Interviewer: The target is a DUF1433 domain-containing protein from Priestia.

Target sequence: MSDQELAEQHGKKMKPAIKKLLKEQDINHFITSIHFEDDIYINPMGHIIVDGYVNNDPKYSFSADLLMTSKEVGSLSTSPELSEKFIDKDEEARLLKEAEEEDKQNSGK

Starting binder: DEEFEELIKRFKELYGEMKEEFEEKKEKGEVDERYEKEFEMFTNQFENFLRRRRYSPKQIELAAEFIEEFIEALQ

In silico complex, binder last:
């Protein structure tokens, strides 16, 4: 079996794990559908790449970087547009307030 | 929180090194389309980590290992 055929088998097997990670990031329940691109390929480092997008819109894209020898997704990247949909606005506001308080303490020294 | 901040600091250092190596190779005309794709993936992942998305420490550590491998591949 060729390296490409093995990569395709592994990439297909890993789709449920990729979906799980996307769902874990999707705290605002933005995702309504997940589409995986048919072209599973091997990058220059020998990692298996599975691309896709959500909500029938390719600008909401993701890429998963997989090792043949691992049952876990090694890396999951989302486009800036999709990543924006995963923001916890309450947590972001809290972190901003904390940063402002830190700046005041530093400035007062 | 402190563990997360340390991992982000490590990621910042790796990202800076990756960007420098990638830009050097690009100036030499030694970058193909697959390297550009991988660079984009890691850039997006770095930005996600800065926004403190819901990632486990294990996921961040694996991503760091992949960036280290990418840097070696650029050599």

All structures and binding outcomes here are computed, not measured.

What happens to affinity when Q45T and R54Y enter the binder?

Designer: Predicted affinity holds about steady, so the parent stays. Thr45 gives up Gln45's hydrogen bond to target Ser75, which seems dispensable here. Loop position 54 only grazes the target with either side chain.

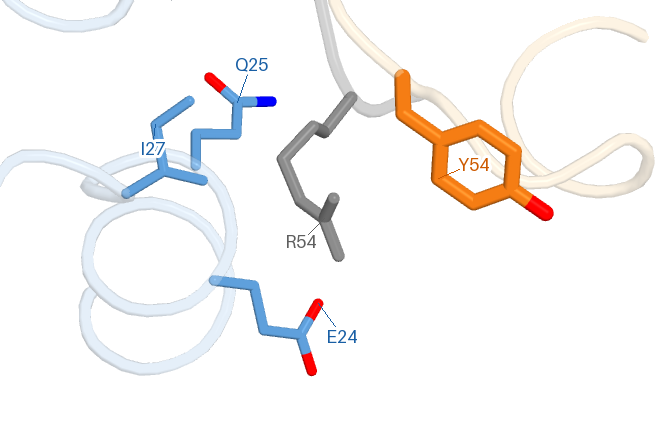
R54Y near target Gln25 and Ile27, with the old side chain gray, the new one orange and target residues blue. Throughout, dashed lines are the polar contacts of just the one model drawn; the text follows the consensus of the predictions, so the two can differ.

Interviewer: How does N44W affect complex formation?

Designer: It is predicted to favour it strongly, and this candidate becomes the parent. Asn44, in helix 2, only brushes target Ser77, Thr78, Ser79 and Pro80. Tryptophan's broad ring rests against all four, probably burying surface that asparagine cannot cover. Binder Lys37 also gains a hydrogen bond to target Tyr41.

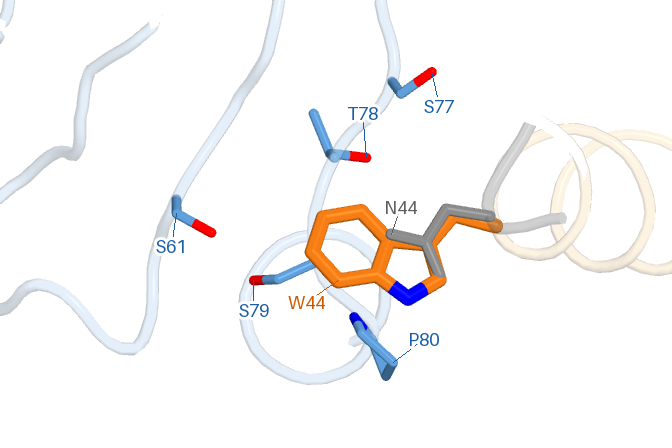
N44W beside target Ser61 and Ser77 through Pro80.

Interviewer: Does R51H favour or disfavour binding?

Designer: Neither, in the prediction, so the parent stands. Arg51, in helix 2, forms salt bridges with target Glu84 and Glu92 and lies against Ile87. Histidine keeps no stable contact, suggesting those interactions are not essential.

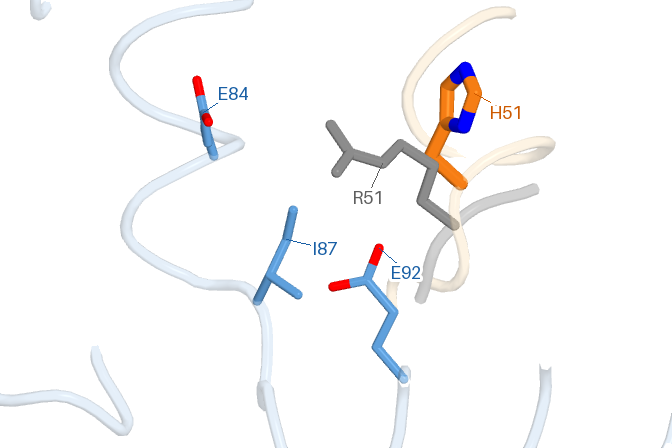
R51H with target Glu84, Ile87 and Glu92.

Interviewer: Does E61R weaken or strengthen the association?

Designer: It strengthens the modelled association and is carried forward. Neither side chain at this helix 3 position holds a target contact, though binder Trp44 now reaches target Ser61. The charge reversal might suit an acidic target, but the contacts offer no direct explanation.

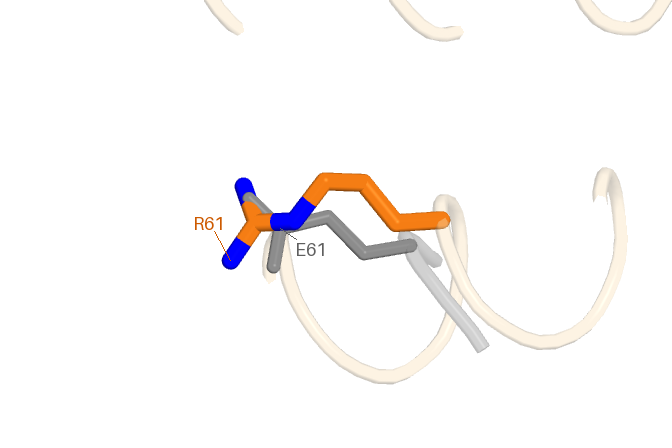
E61R, with no target residue close enough to draw.

Interviewer: What affinity change is expected for E38Q with N48V?

Designer: A large decrease, with no reliable placement of the binder, so both are dropped. In the parent's helix 2, Glu38 hydrogen-bonds to target Asn43, and Asn48 to Thr78 and Ser83. Glutamine would remove a negative charge near target Asp65, but valine cannot make side-chain hydrogen bonds. Either mutation could be responsible.

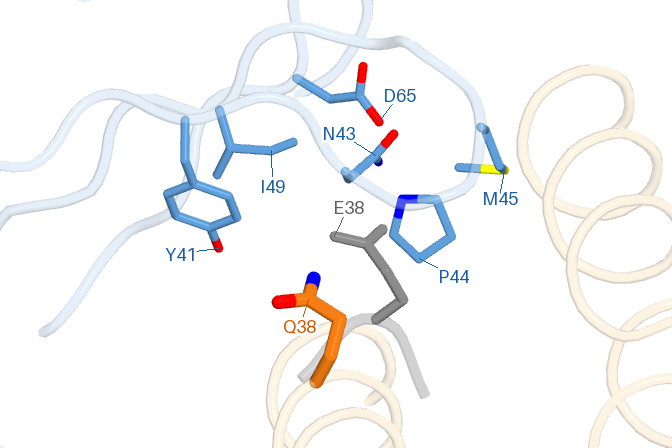
E38Q laid onto the parent's pose, near target Asn43 and Asp65.

Interviewer: What happens to affinity with R34E and F66K?

Designer: Predicted affinity falls sharply and the binding mode becomes uncertain, so the parent stays. Binder Arg34 leans on target Pro44, while Phe66, in helix 3, nestles among target His47, Asp65, Leu67, Gly74 and Ser75. Lysine probably fills that site poorly, though the charge reversal at 34 may contribute.

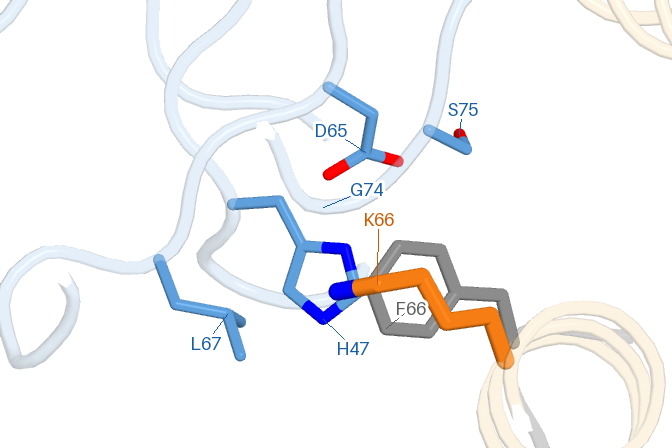
F66K laid onto the parent's pose, among target His47, Asp65, Leu67, Gly74 and Ser75.

Interviewer: What do F42M and R51S do to complex formation?

Designer: They are predicted to disfavour it heavily, leaving no dependable pose, and neither is kept. Methionine replaces the helix 2 ring lying against target Met45, and serine is too short for Arg51's salt bridges. Since histidine is tolerated without those bridges, their loss alone is an unlikely explanation.

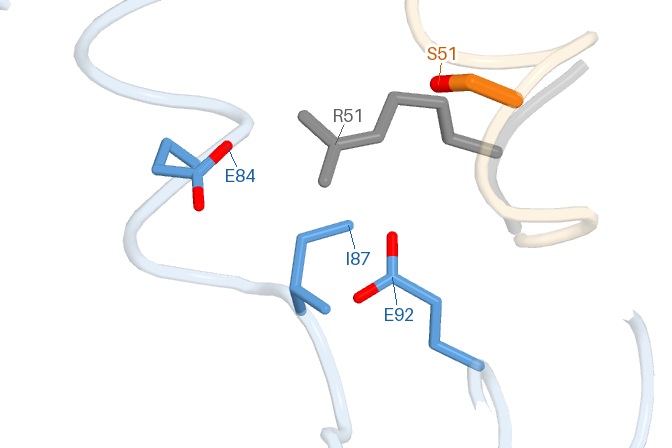
R51S laid onto the parent's pose, near target Glu84, Ile87 and Glu92.

Interviewer: Do E38P and E69L favour or disfavour binding?

Designer: They strongly disfavour predicted binding, with no trustworthy pose, and are discarded. Proline may distort helix 2, besides removing Glu38's hydrogen bond to target Asn43. In helix 3, Glu69 touches target Met45 and hydrogen-bonds to His47, a bond leucine cannot make. The two effects cannot be separated.

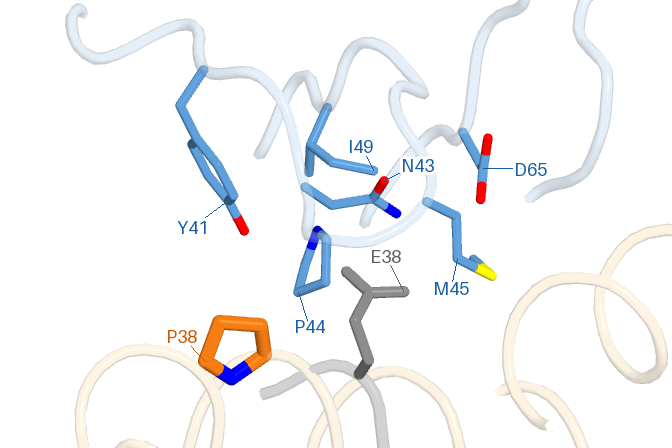
E38P laid onto the parent's pose, near target Asn43, Pro44 and Asp65.

Interviewer: Does R51L weaken or strengthen the association?

Designer: It greatly weakens the modelled association, and the pose is unresolved, so Arg51 stays. A purely hydrophobic side chain may sit badly beside target Glu84 and Glu92, where polar histidine is acceptable. That is tentative, as lost contacts alone don't explain the difference.

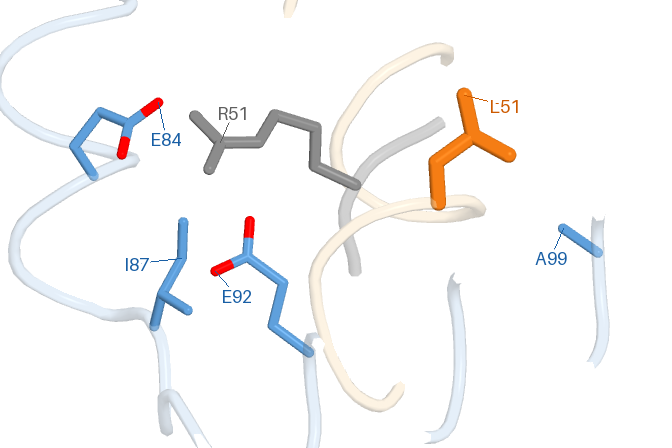
R51L with target Glu84, Ile87 and Glu92.

Interviewer: What is the expected affinity change for E47K with E69R?

Designer: A steep decrease, without a convincing complex, so the parent is unchanged. Binder Glu47, in helix 2, only skims target Pro80, whereas Glu69 bonds to His47. Arginine cannot accept a hydrogen bond as glutamate does, making 69 the likelier cause, but both charges are reversed together.

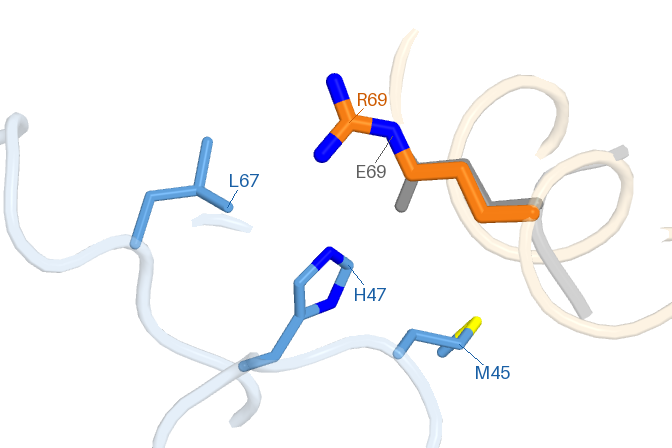
E69R laid onto the parent's pose, near target Met45, His47 and Leu67.

Interviewer: What happens to affinity with M41L and A73V?

Designer: Predicted affinity rises, giving a new parent. Leu41, in helix 2, keeps methionine's contacts with target Ser63 and Ser77, including the backbone hydrogen bond to Ser77. In helix 3, Val73 presses against target Met45, which alanine hardly reaches. That hydrophobic contact may help, though neither mutation is isolated. Binder Trp44 loses touch with target Ser61.

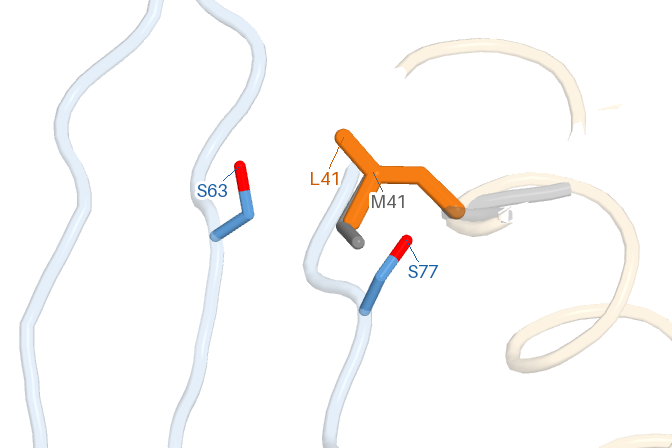
M41L beside target Ser63 and Ser77.

Interviewer: How do Y55H and F66R affect complex formation?

Designer: They are predicted to disfavour it and are not kept. Loop residue 55 loses a faint contact with target Gln25. Arg66 still meets target His47 and Asp65 but not Leu67, Gly74 or Ser75, suggesting the ring fits better. Binder Asn48 also loses its hydrogen bonds, while Arg54 trades target Ile27 for a salt bridge with Glu91.

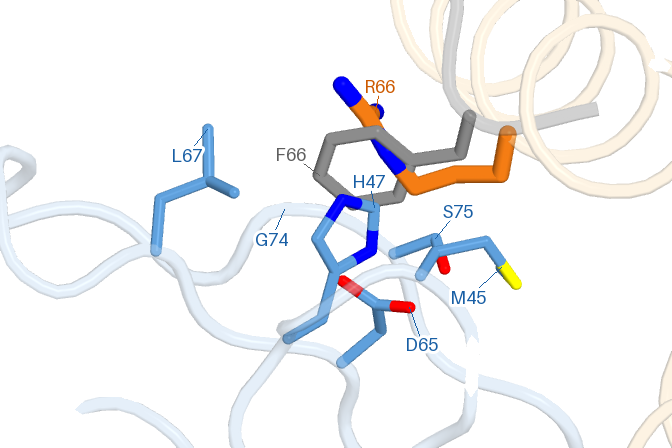
F66R among target His47, Asp65, Leu67, Gly74 and Ser75.

Interviewer: Does E69P favour or disfavour binding?

Designer: It strongly disfavours computed binding and yields no reliable pose, so Glu69 stays. Every replacement tried here removes the carboxylate that bonds to target His47, which suggests the bond matters. However, proline may also disrupt helix 3.

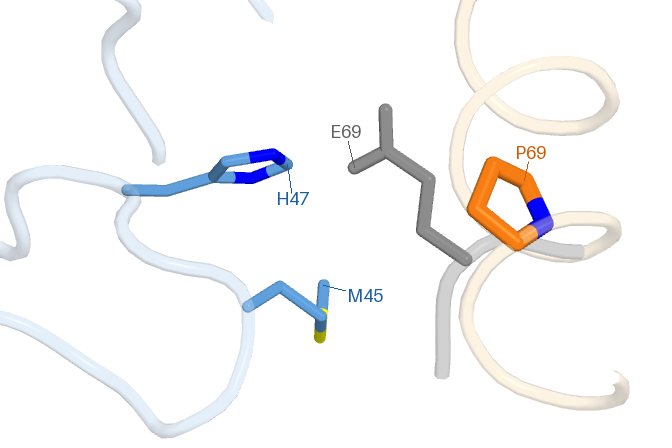
E69P laid onto the parent's pose, near target Met45 and His47.

Interviewer: Do W44K and Q59E weaken or strengthen the association?

Designer: They weaken it greatly in the prediction, leaving the pose in doubt, and both are dropped. Gln59, in helix 3, scarcely meets target Leu21, whereas Trp44 covers Ser77 through Pro80. Given the earlier gain from tryptophan alone, losing its ring is the likelier cause.

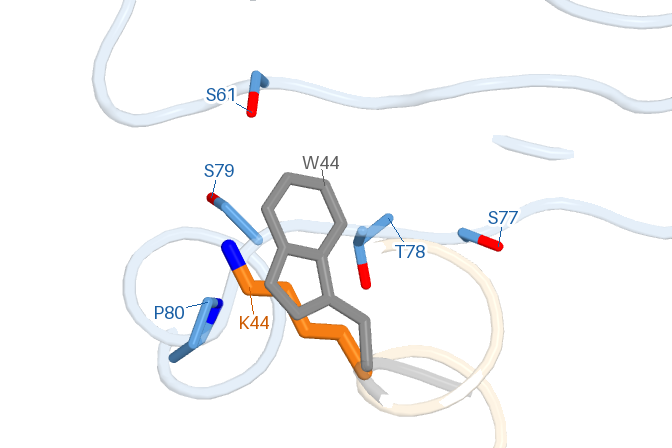
W44K beside target Ser61 and Ser77 through Pro80.

Interviewer: What affinity change is expected for V73R?

Designer: A large decrease, with no credible placement, so Val73 remains. Both alanine and valine are accommodated beside target Met45. A long, charged arginine probably crowds this hydrophobic spot.

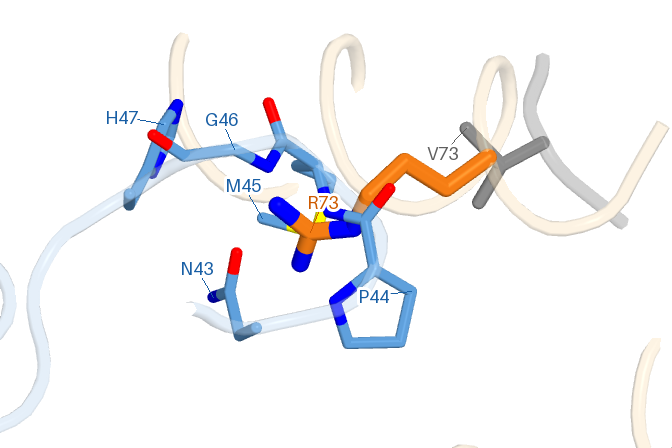
V73R laid onto the parent's pose, near target Pro44, Met45 and His47.

Interviewer: What happens to affinity with Y35I and L62T?

Designer: Predicted affinity rises, and both are carried forward. Ile35, in helix 2, keeps tyrosine's contact with target Pro44, and Thr62, in helix 3, keeps leucine's with Gly74. Binder Trp44 regains target Ser61, while Leu41 eases off Ser77 and Val73 off Met45. These shifts don't clearly explain the gain or credit either mutation.

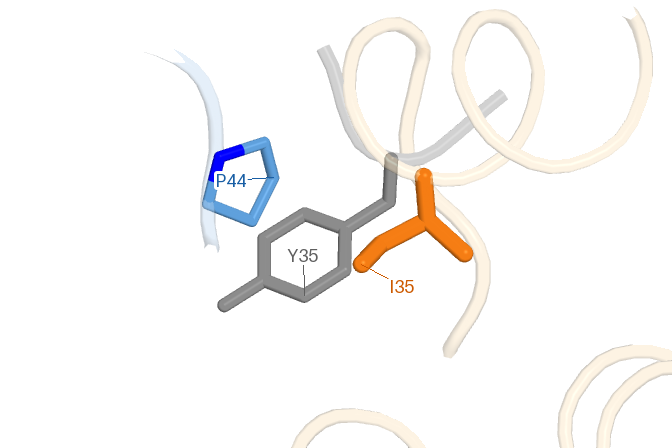
Y35I beside target Pro44.

Interviewer: Which design is best overall?

Designer: That candidate, carrying Y35I, M41L, N44W, E61R, L62T and A73V. It has a confidently modelled interface and is predicted to bind far better than the start.

Final binder: DEEFEELIKRFKELYGEMKEEFEEKKEKGEVDERIEKEFELFTWQFENFLRRRRYSPKQIRTAAEFIEEFIEVLQ

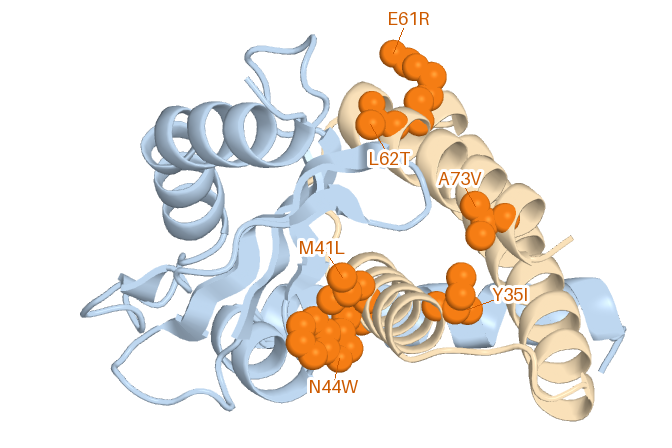
The final complex, with the target pale blue, the binder pale orange and side chains that differ from the start as orange spheres.

Interviewer: What does this target want from a binder?

Designer: The predictions favour a broad aromatic side chain at binder position 44, covering target Ser77 through Pro80. That is the clearest single gain. They also favour hydrophobic residues around target Pro44 and Met45: Ile35, Phe42, Phe70 and a compact Val73. Leu41 against target Ser63 and Phe66 beside His47 and Leu67 extend the packing, though support for these comes from contacts and paired mutations.

The polar contacts to preserve are binder Glu69 with target His47 and, less certainly, Glu38 with Asn43 and Asn48 with Thr78 and Ser83. Binder position 51, facing two target glutamates, accepts arginine or histidine. Arginine is preferred to glutamate at 61, despite making no stable contact.

The predictions argue against leucine at 51, arginine at 73, proline in the contacting helices and, with less certainty, positive charges in place of the rings at 44 and 66.